The target was bL12, a protein of the large ribosomal subunit that forms part of the stalk through which bacterial ribosomes recruit translation factors. Its binding site was mostly helical and combined an N-terminal stretch with a patch of the C-terminal region, each presenting both hydrophobic and charged side chains.

Target sequence: MGKLDKKQLIESLKEMTIVEIDEIIKAVEEAFGVTATPIVAAGAAGATQEAASEVSVKVTGYADNAKLAVLKLYREITGVGLMEAKTAVEKLPCVVKQDIKPEEAEELKKRFVEVGATVEVK

The starting design was an 87-residue minibinder that met this site with three helices.

Starting sequence: SMSEILEKKFKDLIIKAIDMALDVLIAPKEKEKKGKKPSKKLKKKKAKAASLLSILRDLIKQFKKASPEGQADAIDMVKDAIKEFQN

The two are predicted to dock like this:
Amino acid sequence: MGKLDKKQLIESLKEMTIVEIDEIIKAVEEAFGVTATPIVAAGAAGATQEAASEVSVKVTGYADNAKLAVLKLYREITGVGLMEAKTAVEKLPCVVKQDIKPEEAEELKKRFVEVGATVEVK
Amino acid sequence: SMSEILEKKFKDLIIKAIDMALDVLIAPKEKEKKGKKPSKKLKKKKAKAASLLSILRDLIKQFKKASPEGQADAIDMVKDAIKEFQN
């Protein structure tokens, strides 16, 4: 194989399965030394100062096969873009909404649980 | 078949997104002819490219195990990722 050419790589991807394409993406990430998040696992700061009259909805976990559904629902509720939503749901616990009525919080919790998430309302 | 149609559409979009991310990741070679050091904007673009690649991997993993409805959702999300990357 001669030197790597982006056009040749792209043409080769067309002949690959999506599984093989995933392996190529992983190799690109490693080759360029890029990581999706320079991790500060600061999402563990769960100290709350809020009074009990209003509550927050936090996603605390989800099954691996539920990530897409959780991401879709998070975007529907918060209105953020896909890349921002991905970053948010990967930093668990993920605040979906805060300072809302308990009734609204229970509805949101129900929706997230239905798609395979674990949710905390405080 | 519907399965083959969805997979081809998904793959085409994934390949397009990879092409776009690689343009940003290899851009310093072309910029070096100007003699200019990478700016904050280039650093942010590279971070976006990394995020794009990461979401593509997630979408591929979910597409493989999704129902046709989930596969259609994954396709829509690749389209969204491309639009957000271009903006």

Every structure and binding outcome described here was predicted by computation, and none was measured. Each variant was made from, and compared with, the best design up to that point, called the parent. All replacements were in the binder.

## Variant 1: Ala50Lys

When introduced into the starting design, Ala50Lys had no appreciable effect on predicted binding. Ala50, in binder helix 2, rested against target Val34. Lysine kept that contact, reached target Phe32 and formed a hydrogen bond to its backbone. Further contacts appeared elsewhere, but the additions brought no evident advantage, and the parent was retained.

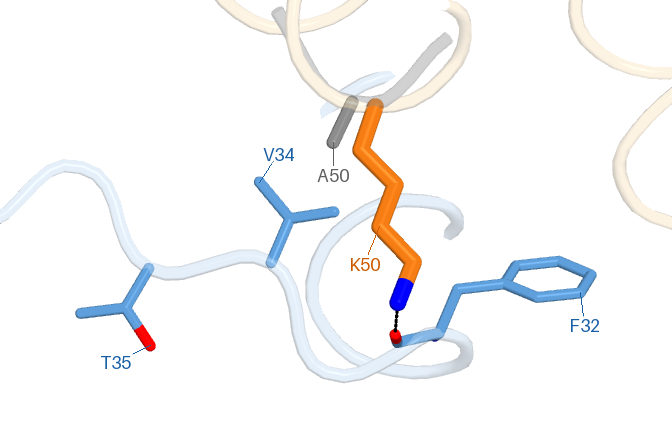
Ala50Lys, with the old side chain in gray, the new one in orange, and target Phe32, Val34 and Thr35 in blue. Dashes in these pictures mark polar contacts in a single prediction; the description keeps to bonds found in a majority of the models.

## Variant 2: Ser51Met

With Ser51Met, the binder was predicted to hold the target more firmly. The serine, in helix 2, touched only target Met83, whereas methionine extended to Lys86 as well. Its long, flexible side chain probably covered more nonpolar surface, including the hydrocarbon stem of the lysine. Although binder Lys65 lost its salt bridge to target Asp64, this variant became the parent.

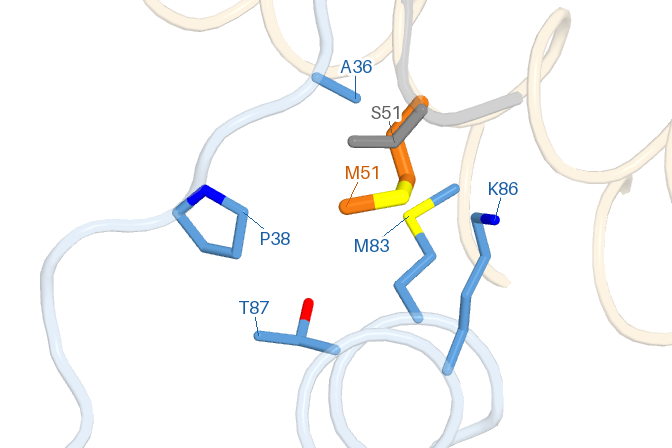
Ser51Met shown with target Met83, Lys86 and Thr87.

## Variant 3: Phe10Tyr

In the model, Phe10Tyr seemed to hurt binding. Either ring at this helix 1 position lay against target Ile18, but in the variant, binder Phe63 lost its own contact with that isoleucine. The added hydroxyl may have disturbed a small hydrophobic cluster. Phenylalanine was kept.

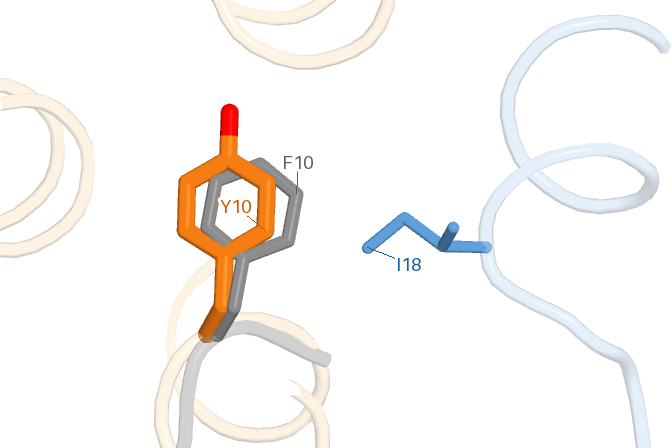
Phe10Tyr beside target Ile18.

## Variant 4: Ile26Val + Met77Glu

Introduced together, Ile26Val + Met77Glu severely impaired predicted binding. In helix 1, Ile26 had touched target Lys6 and Phe32, while the shorter valine only grazed Phe32. In helix 3, Met77 had nestled among target Leu68, Leu71, Lys72 and Leu82, and glutamate exchanged all of this for a salt bridge to Arg75. Placing a charge by a leucine-rich patch was plausibly costly, but the replacements were not tested separately. Neither was kept.

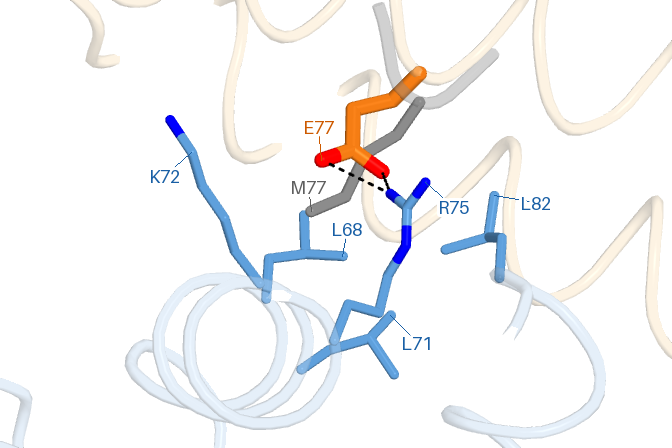
Met77Glu with target Leu68, Leu71, Lys72, Arg75 and Leu82.

## Variant 5: Lys65Glu

With Lys65Glu, the modelled binder held the target about as firmly as before. In the parent, this helix 2 lysine merely brushed target Asp64 and Asn65, and glutamate made no lasting contact. The position was apparently peripheral enough to tolerate a reversal of charge. The parent stayed unchanged.

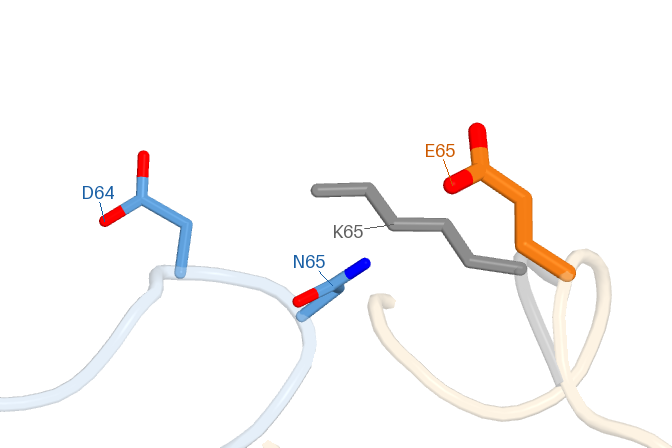
Lys65Glu with target Asp64 and Asn65.

## Variant 6: Met51Ser + Arg57Lys

The pair Met51Ser + Arg57Lys appeared to weaken binding in the prediction. Restoring serine removed the contact between position 51 and target Lys86. Arg57, also in helix 2, had formed salt bridges to target Asp22 and Glu29, but lysine, lacking the broad guanidinium group, bridged only to Glu29. Because the reversion undid an earlier gain, it could by itself explain the decline, leaving the cost of Arg57Lys uncertain. The pair was discarded.

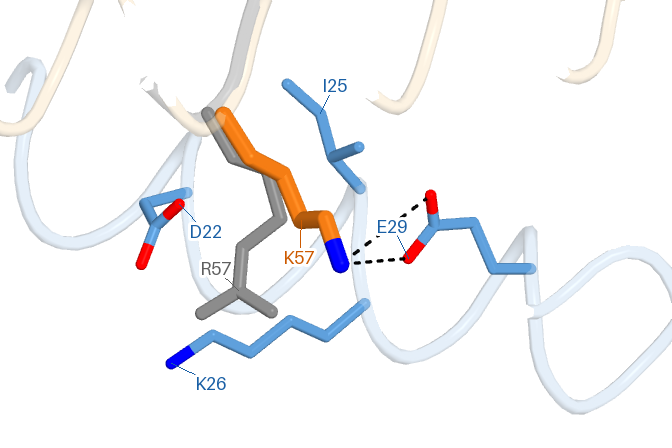
Arg57Lys with target Asp22, Ile25, Lys26 and Glu29.

## Variant 7: Ile55Ala

When placed in the parent, Ile55Ala impaired computed binding. From helix 2, isoleucine had fitted against target Leu82, Met83 and Lys86. Alanine scarcely reached Lys86, and binder Met51 also lost contact with that lysine. Positions 51 and 55, a helical turn apart, probably formed a continuous nonpolar surface that a methyl group could not maintain. Isoleucine remained.

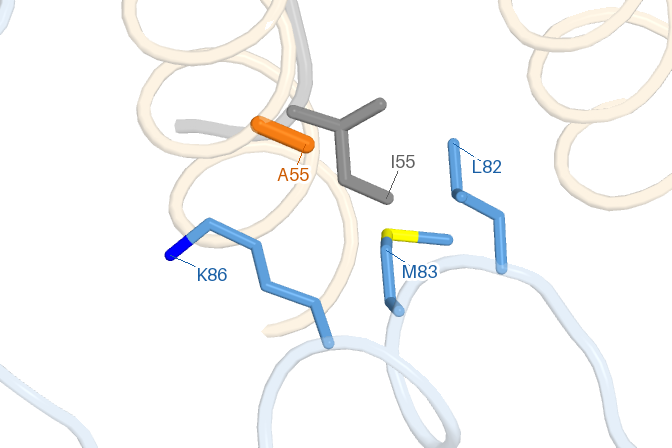
Ile55Ala opposite target Leu82, Met83 and Lys86.

## Variant 8: Glu84Asp

With Glu84Asp, the binder was expected to hold the target less firmly. Glu84, in helix 3, lay against target Gly81 and Leu82 and made hydrogen bonds to the backbone of Leu82 and Met83. Aspartate preserved only the bond to Leu82. Since the charge was unchanged, the result suggested that the carboxylate needed the extra methylene to reach its partners. Glutamate was retained.

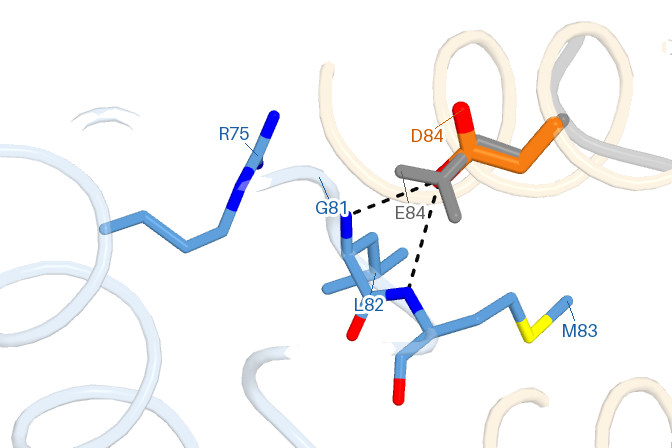
Glu84Asp with target Arg75, Gly81, Leu82 and Met83.

## Variant 9: Ile18Phe + Pro28Val

As modelled, Ile18Phe + Pro28Val seemed to help binding. Binder Ile18, in helix 1, had contacted target Leu13 and Ile25. Phenylalanine kept these and added target Leu9, Ile10 and Val28, apparently filling a broad hydrophobic hollow, while binder Leu22 shifted from target Val28 to Phe32.

Neither residue at binder position 28 made a persistent target contact, although removing proline might have steadied helix 1. The gain could therefore not be assigned to either replacement alone, and both passed into the new parent.

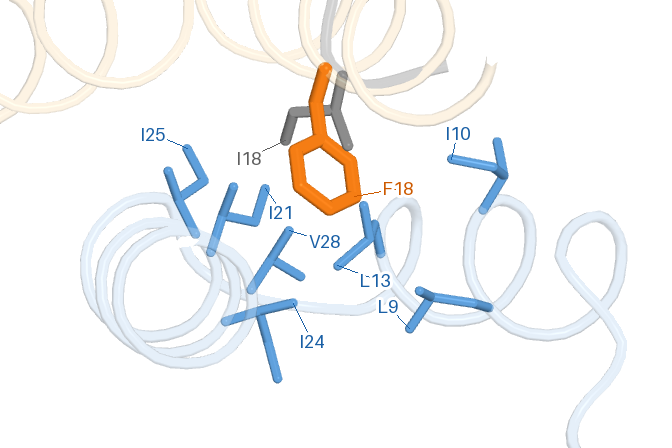
Ile18Phe among target Leu9, Ile10, Leu13, Ile25 and Val28.

## Variant 10: Ile14Trp

Introducing Ile14Trp reduced predicted binding. The helix 1 isoleucine had only skimmed target Ile21 and Ile25, and tryptophan engaged them fully. However, binder Lys11, Ile15 and Leu56 lost their contacts with target Ile18, Ile21 and Ile25, respectively, and binder Arg57 came near the like charge of target Lys26. Despite some new contacts elsewhere, the bulky indole probably displaced well-seated neighbours. It was not adopted.

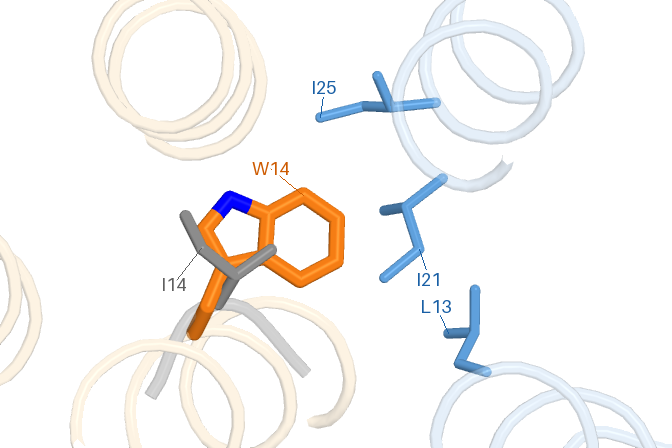
Ile14Trp with target Leu13, Ile21 and Ile25.

## Variant 11: Ile14Thr + Ala81Gly

With Ile14Thr + Ala81Gly, the binder gripped the target more firmly in the prediction. Before and after, position 14 made only glancing contact with target Ile21 and Ile25, as did position 81, in helix 3, with target Leu82 and Met83. The contacts thus did not explain the gain. Smaller residues may have let the helices settle more comfortably, but neither replacement was isolated. This variant became the parent.

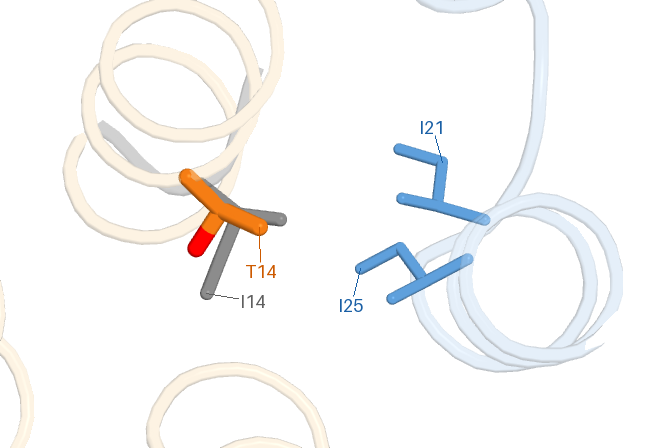
Ile14Thr with target Ile21 and Ile25.

## Variant 12: Phe18Arg

By computation, Phe18Arg appeared to harm binding. Arginine lay along target Ile24 and Ile25 but gave up the ring's contacts with target Leu9, Ile10, Leu13 and Val28. Binder Lys11 and Ile15 also ceased to rest against target Lys14. A flexible, charged side chain was presumably a poor match for this aliphatic surface, and Phe18 stayed.

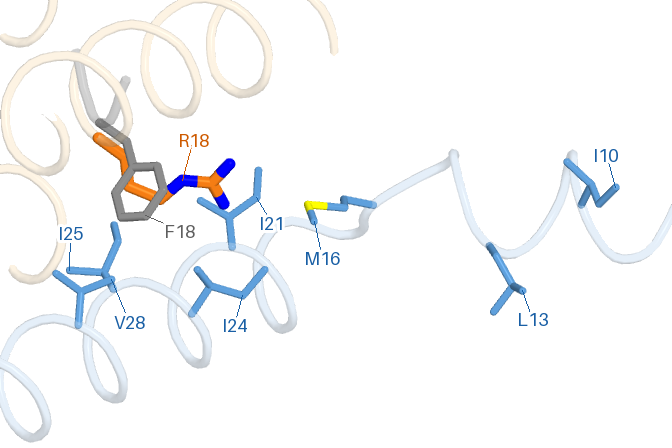
Phe18Arg with target Ile10, Leu13, Ile24, Ile25 and Val28.

## Variant 13: Gly81Asn

When introduced into the parent, Gly81Asn greatly impaired modelled binding. Glycine had lain just within reach of target Leu82 and Met83, whereas asparagine lightly touched Leu68. In helix 2, binder Met51, Ser54 and Asp58 lost their nonpolar contact, hydrogen bond and salt bridge, respectively, with target Lys86. These losses on another helix suggested that the larger, polar residue lacked room and shifted the partners against each other. Glycine was kept.

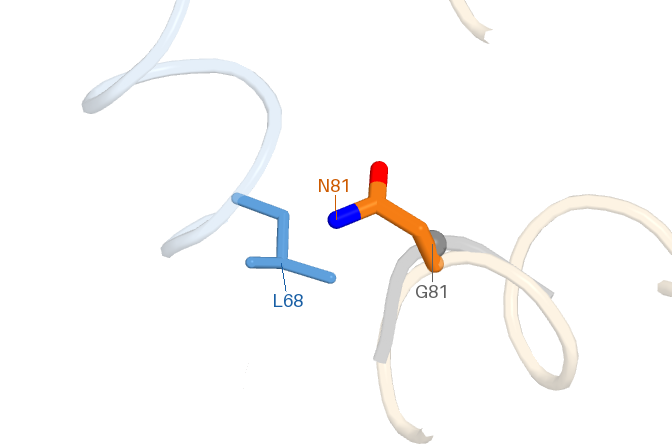
Gly81Asn with target Leu68, the old binder superimposed on the new pose.

## Variant 14: Met51Glu

With Met51Glu, the predicted hold on the target was far weaker. Glutamate still met target Met83 and newly reached Ile39, but it lost methionine's contact with Lys86 and formed no salt bridge in its place. Binder Leu25 also parted from target Val34. Taken with the serine result, this suggested that position 51 needed nonpolar character as well as length. The parent was retained.

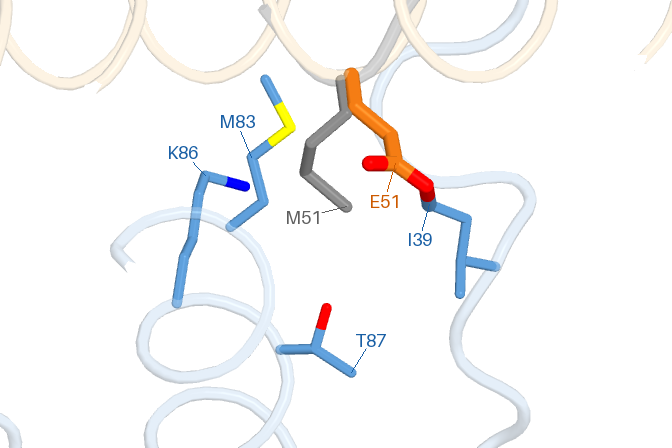
Met51Glu with target Ile39, Met83, Lys86 and Thr87.

## Variant 15: Asp23Ala

In the prediction, Asp23Ala seemed neutral for binding. The helix 1 aspartate had formed a salt bridge with target Lys6, which alanine hardly touched. Binder Asp19 also paired with that lysine and may have made the bridge from Asp23 dispensable. The replacement was not carried forward.

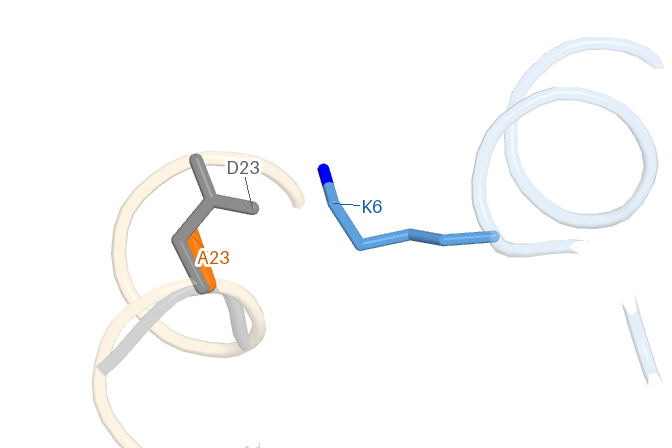
Asp23Ala beside target Lys6.

## Variant 16: Gln62Glu + Met77Glu

Brought into the parent together, Gln62Glu + Met77Glu sharply reduced computed binding. At position 62, in helix 2, glutamate stayed against target Leu68 but lost glutamine's contact with Asn65 and its hydrogen bond to the Asp64 backbone. Glu77 again traded methionine's hydrophobic contacts for a salt bridge to target Arg75. Two large declines sharing Met77Glu pointed toward that replacement, though it was never tested alone. Neither change was kept.

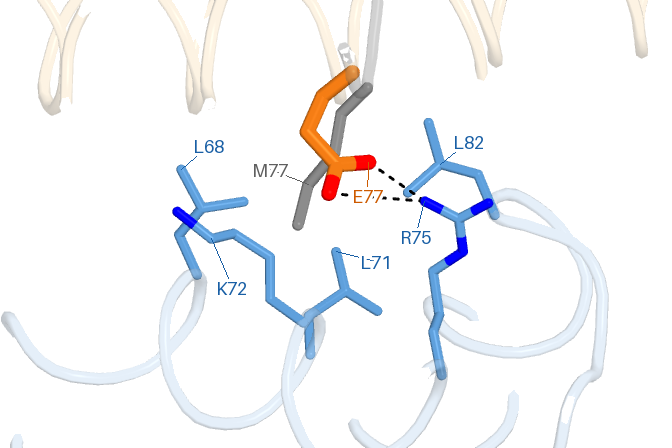
Met77Glu shown with target Leu68, Leu71, Lys72, Arg75 and Leu82.

## Variant 17: Ala50Leu

With Ala50Leu, the binder was predicted to hold the target about as firmly as the parent did. Leucine lost alanine's contact with target Val34 and only grazed Glu29, while binder Leu25 also slipped away from Val34. As with lysine earlier, a larger side chain at position 50 seemed tolerated but unrewarded, and alanine remained.

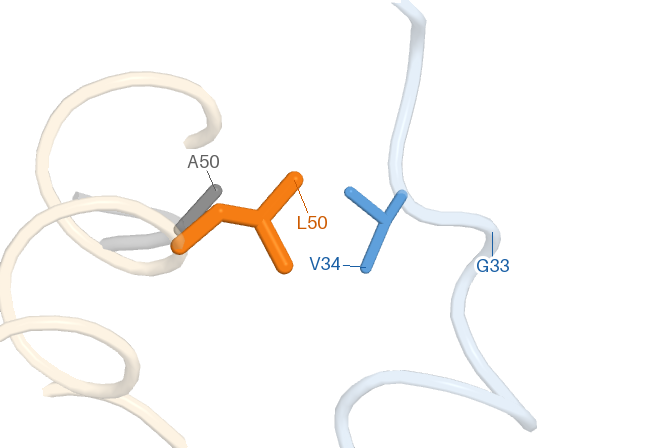
Ala50Leu with target Gly33 and Val34.

## The resulting design

The best design overall was variant 11, which carried Ile14Thr + Ile18Phe + Pro28Val + Ser51Met + Ala81Gly. Its predicted binding was far better than that of the starting design, and its interface was modelled with confidence.

Final sequence: SMSEILEKKFKDLTIKAFDMALDVLIAVKEKEKKGKKPSKKLKKKKAKAAMLLSILRDLIKQFKKASPEGQADAIDMVKDGIKEFQN

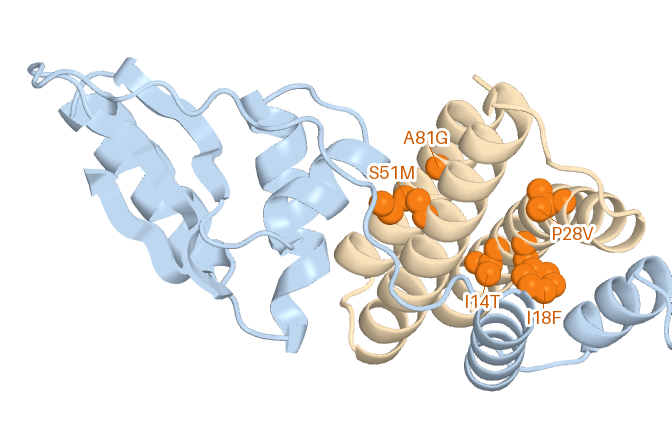
The final complex, with the target in pale blue, the binder in pale orange, and side chains that differ from the start as orange spheres.

## What the target favored

The predictions favored substantial nonpolar side chains against both regions of the site. Binder Phe18 spanned the N-terminal hydrophobic surface, Met51 and Ile55 covered the area around target Met83 and Lys86, and binder Met77 occupied the C-terminal leucine patch. Among polar residues, binder Glu84 needed its full length to reach the target backbone. Binder Ser54, Arg57, Asp58 and Gln62 supplied further polar contacts whose individual worth was not established.

Small residues were preferred at binder positions 14 and 81, although threonine and glycine arrived together, just as Phe18 arrived with the removal of Pro28. Positions 23, 50 and 65 were indifferent to the replacements tried.

The predictions argued against charge at binder positions 18, 51 and probably 77, against shortening at 51, 55 or 84, against a hydroxyl on the ring at 10, and against bulk at 14 or 81. No variant that exchanged hydrophobic packing for a new salt bridge improved on its parent.